# Side-chain replacements in a minibinder for a DUF2087 protein

The target was a DUF2087 domain-containing protein from Cellulomonadaceae.

Target sequence: MDPTADDARALARGASQLAALSQPDVAAVVASLPRRPGSTASLTEVATAAGLDIRAVGKAVARGRDAGVLRLEGDAVGLDPDGADRAVADLVARTPLGAALVERPELRAEAPYGMVHGVPSGEQAHALLQVVVEQLPREEMTEPQVTALLGHLGDDPVGLRRALVDAGLPWRTPDGSRYRRQDAA

Starting binder: MKKFDFSGVPESSRKQLEKLIKDLERLLAFKPIFAKNPELYAGIIQFAELVIRAAIEYAKKKAK

All structures and binding outcomes were predicted by computation, not measured.

## 1. Leu27 to Ile and Asn37 to Asp

This binder mutant ranked far lower than the starting design and had no reliable pose. Leu27 had rested against target Ser22, Pro24 and Ala27, while Asn37 had hydrogen-bonded to the backbone of target Ala31. Altered branching or the new charge could have disturbed these contacts.

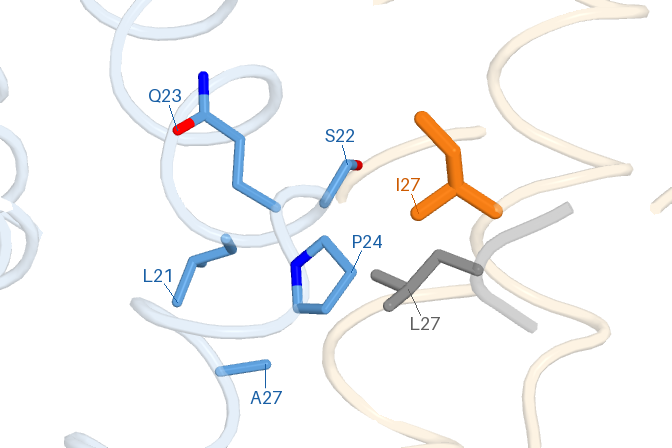
Binder Leu27 (gray) to Ile (orange), beside target Ser22, Pro24 and Ala27 (blue). Only one of the repeated predictions is pictured each time, with dashes for its possible hydrogen bonds; some don't hold up in repeat predictions, and the text doesn't count them.

## 2. Leu20 to Pro and Arg53 to Ser

The pair ranked far lower than the start, with no dependable placement. Leu20 had touched target Leu18, and proline probably disrupted the binder's first helix. Serine was likely too short to reproduce Arg53's hydrogen bond to the target's Tyr113 backbone or its packing against Met115.

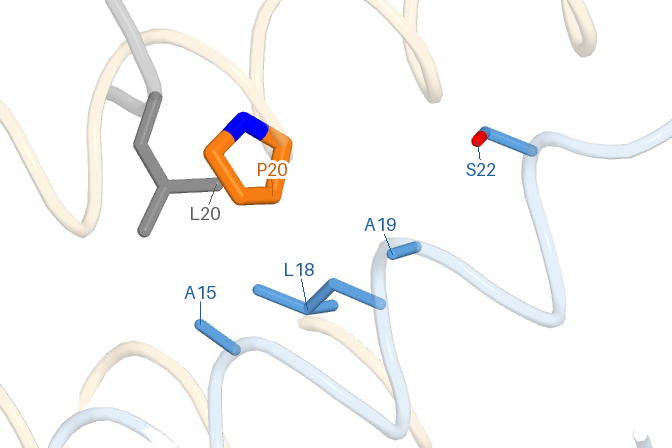
Binder Leu20 to Pro, near target Ala15 and Leu18.

## 3. Arg53 to Phe and Ala55 to Ile

Again the mutant ranked far below the start, and its pose was uncertain. A phenyl ring could not supply arginine's hydrogen bond, and isoleucine may have crowded target Leu11, which Ala55 had contacted.

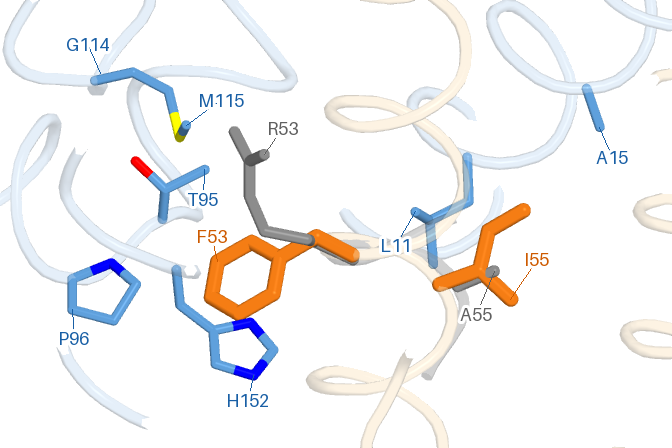
Binder Arg53 to Phe and Ala55 to Ile, with target Leu11 and Met115.

## 4. Leu27 to Ala and Arg53 to Lys

These replacements ranked far lower than the start and yielded no trustworthy complex. Alanine offered less surface to the patch around target Pro24, while lysine kept arginine's charge but not its hydrogen-bonding geometry. Either loss could have mattered.

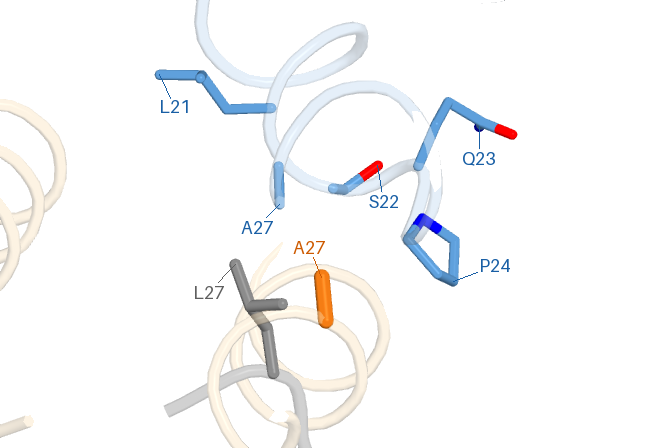
Binder Leu27 to Ala, beside target Ser22, Pro24 and Ala27.

## 5. Gln46 to Arg and Phe47 to Leu

The mutant fell far below the start, without a settled pose. Gln46 had contacted target Tyr113, and Phe47 had spanned target Gly14, Gln17, Leu18 and Val88. Leucine may have underfilled that space, or the charged arginine may have fitted poorly.

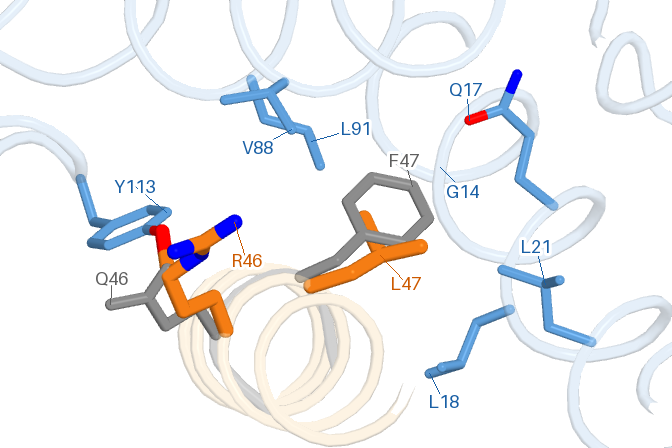
Binder Gln46 to Arg and Phe47 to Leu, with target Leu18, Val88 and Tyr113.

## 6. Ile44 to Leu and Gln46 to Asn

This mutant ranked far higher than the start and became the current lead. Leu44 reached target Leu21, whereas isoleucine had lacked a consistent partner, and Asn46 preserved the contact with target Tyr113. Added hydrophobic packing plausibly outweighed the loss of binder Asn37's hydrogen bond, although neither replacement was tested alone.

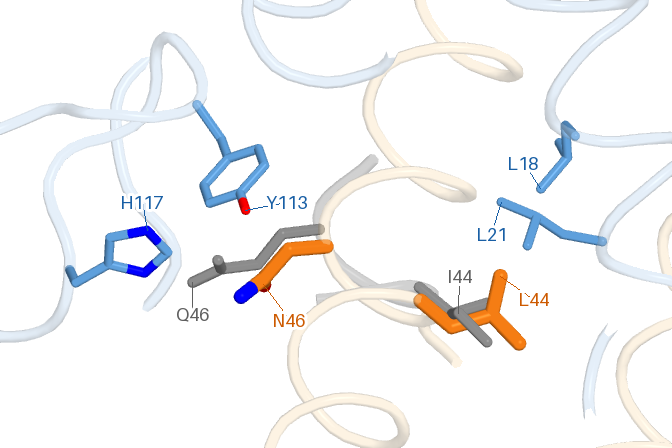
Binder Ile44 to Leu and Gln46 to Asn, with target Leu21 and Tyr113.

## 7. Pro38 to Tyr and Tyr58 to Phe

Together these ranked lower than the current lead. Neither residue at binder position 38 engaged the target consistently. Phe58 kept tyrosine's contacts with target Ala8 and Leu11 and added Thr4 and Asp7, so the contacts did not explain the decline.

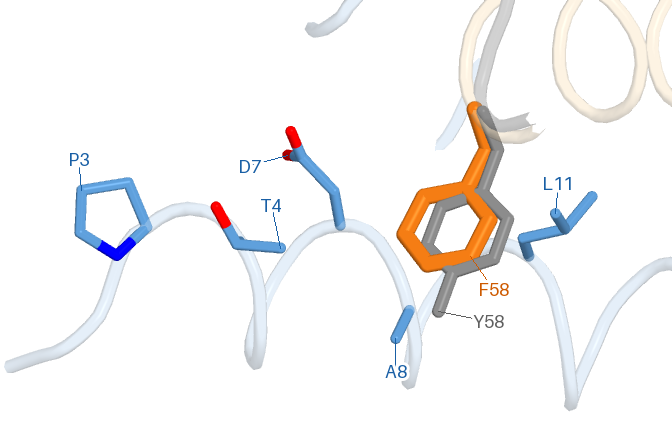
Binder Tyr58 to Phe, near target Thr4, Asp7, Ala8 and Leu11.

## 8. Asp23 to Gln and Arg26 to Asn

The mutant ranked higher, and both replacements were carried forward. Neither charged residue had held a lasting contact, but Gln23 met target Leu18, Ala19 and Ser22, and Asn26 also met Ser22. Neutral amides may have better suited this uncharged surface.

The pose shifted as well. Binder Lys3 and Asp5 reached target His152, and binder Leu20 reached target Ala15. Binder Leu24 and Leu27 left target Ser22, with Leu24 also leaving Leu18.

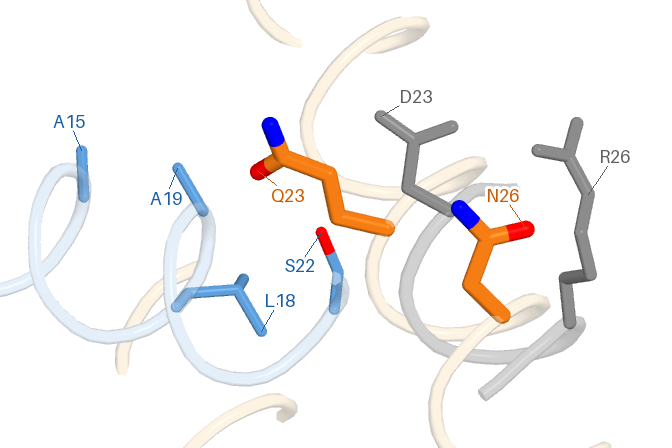
Binder Asp23 to Gln and Arg26 to Asn near target Leu18, Ala19 and Ser22, with the old binder superimposed on the new pose.

## 9. Phe30 to Leu and Ala48 to Met

This combination ranked far below the current lead. Phe30 had covered target Ser22, Gln23, Pro24 and Ala27, but leucine retained only Pro24. Met48 added target Leu21 to alanine's Leu18 contact, while binder Phe47 lost target Leu91. Reduced aromatic coverage or crowding by methionine could have been responsible.

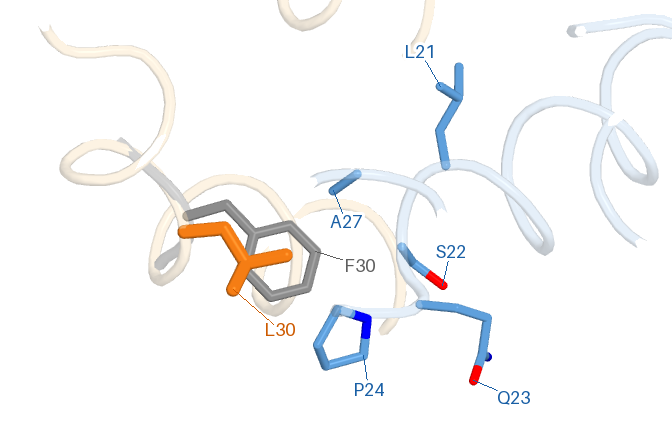
Binder Phe30 to Leu, with target Ser22, Gln23, Pro24 and Ala27.

## 10. Leu50 to Met and Arg53 to Val

A far lower ranking followed, with no credible pose. Leu50 had nestled among target Val88, Leu91, Val92 and Tyr113. Flexible methionine may have fitted this cluster less well, and valine's side chain could not hydrogen-bond to the Tyr113 backbone.

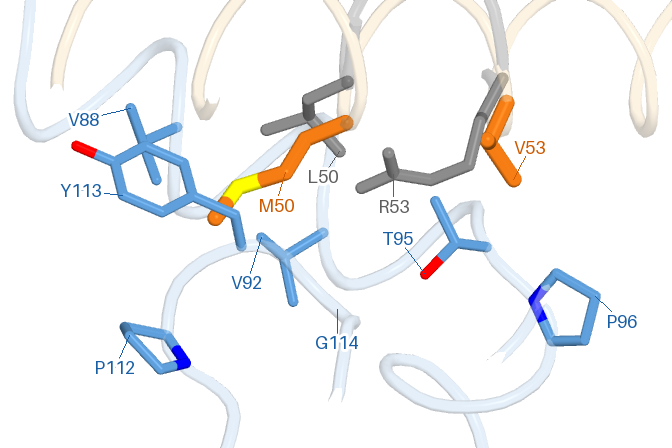
Binder Leu50 to Met and Arg53 to Val, superimposed on the earlier pose, near target Val88, Val92 and Tyr113.

## 11. Leu27 to Trp and Ala55 to Phe

The mutant ranked far lower than the current lead. Trp27 leaned on target Leu21, which leucine had only grazed, and Phe55 still met target Leu11. However, binder Asn26 lost target Ser22, and binder Lys3 lost its backbone hydrogen bond to target His152. The bulky rings may have displaced the helices.

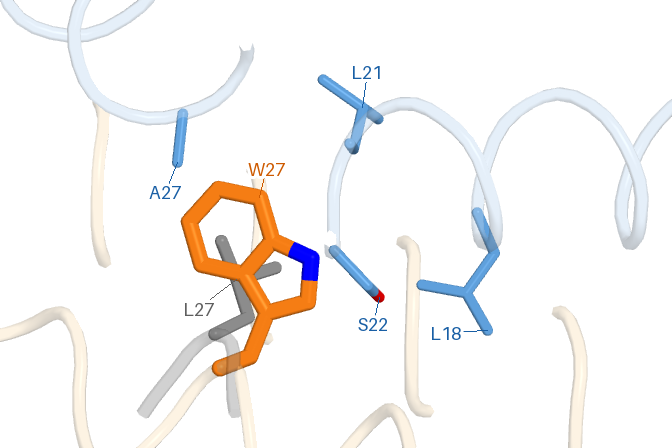
Binder Leu27 to Trp, beside target Leu18, Leu21 and Ser22.

## 12. Leu20 to Pro and Ala48 to Val

These replacements ranked far lower and left the pose unresolved. Leu20 had contacted target Ala15, and Ala48 target Leu18. Proline probably damaged the first helix, while branched valine may have strained a close fit on the second.

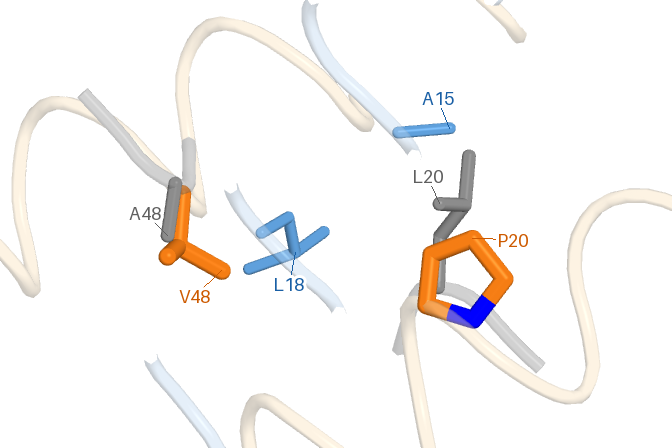
Binder Leu20 to Pro and Ala48 to Val, with target Ala15 and Leu18.

## 13. Phe47 to Asn and Glu57 to Thr

The pair ranked below the current lead. Phe47 had bridged target Gly14, Gln17 and Leu21 on one side and Ala87, Val88 and Leu91 on the other, whereas asparagine kept only Val88. That lost packing was a likely cause, although Thr57 also gave up glutamate's contact with target Pro96.

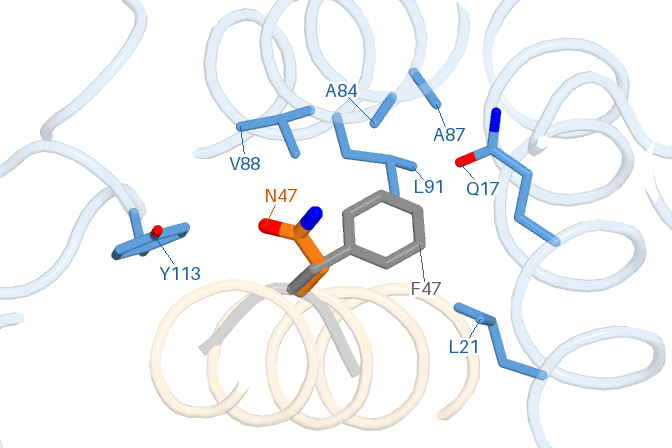
Binder Phe47 to Asn, among target Gln17, Leu21, Val88 and Leu91.

## 14. Phe47 to Lys and Leu50 to Val

This mutant also ranked lower. Lys47 formed a salt bridge with target Asp85 but retained only Val88 among the ring's partners. Val50 kept all of leucine's neighbors, while binder Val51 lost target Leu18. The ion pair apparently could not compensate for the missing hydrophobic packing.

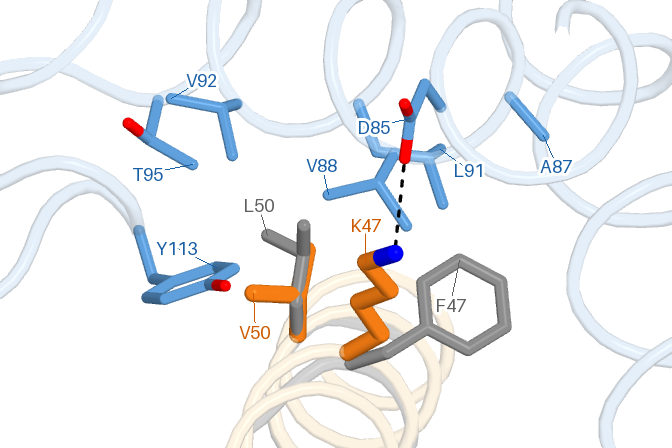
Binder Phe47 to Lys and Leu50 to Val, with target Asp85, Val88 and Tyr113.

## 15. Ala54 to Val and Glu57 to Leu

The mutant ranked higher and became the current lead. Val54 kept alanine's contact with target Leu91 and added Arg94, whereas Leu57 only brushed target Arg94, Thr95 and Pro96. Binder Leu27 also settled against target Leu18 and Leu21, though binder Lys3 lost its hydrogen bond. Fuller nonpolar packing plausibly helped, but the two replacements' effects could not be separated.

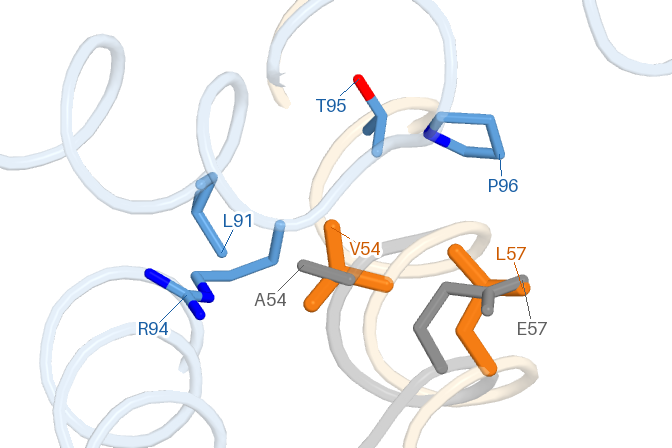
Binder Ala54 to Val and Glu57 to Leu, near target Leu91, Arg94 and Pro96.

## What the predictions favored

The best design combined the replacements of mutants 6, 8 and 15. It ranked far higher than the start and had a confidently predicted interface.

Final binder: MKKFDFSGVPESSRKQLEKLIKQLENLLAFKPIFAKNPELYAGLINFAELVIRVAILYAKKKAK

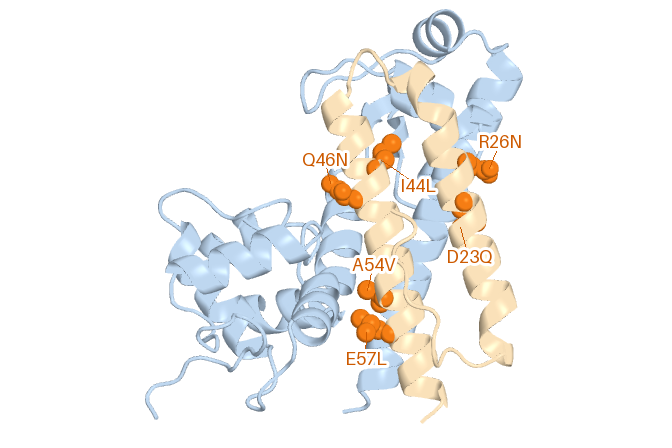
The final complex, with the target pale blue, the binder pale orange and the replaced side chains as orange spheres.

The predictions favored a hydrophobic core on the binder's second helix: aromatic Phe47 bridging the target helices bearing Leu18 and Val88, Leu44 against target Leu21, and aliphatic Leu50 and Val54 around target Leu91. Beside this core, binder Arg53 hydrogen-bonded to the target's Tyr113 backbone, Tyr58 covered target Ala8 and Leu11, and Lys61 paired with target Asp7. On the first helix, the preferred pattern was neutral amides at 23 and 26 near target Ser22, leucine at 27, and phenylalanine at 30 over target Pro24.

Lower-ranking mutants suggested what to avoid in the binder: proline at 20, larger residues in place of Ala48 or Ala55, loss of the rings at 30 or 47, and replacement of Leu27, Leu50 or Arg53. Because every replacement came with another, these preferences remained inferences about predicted binding.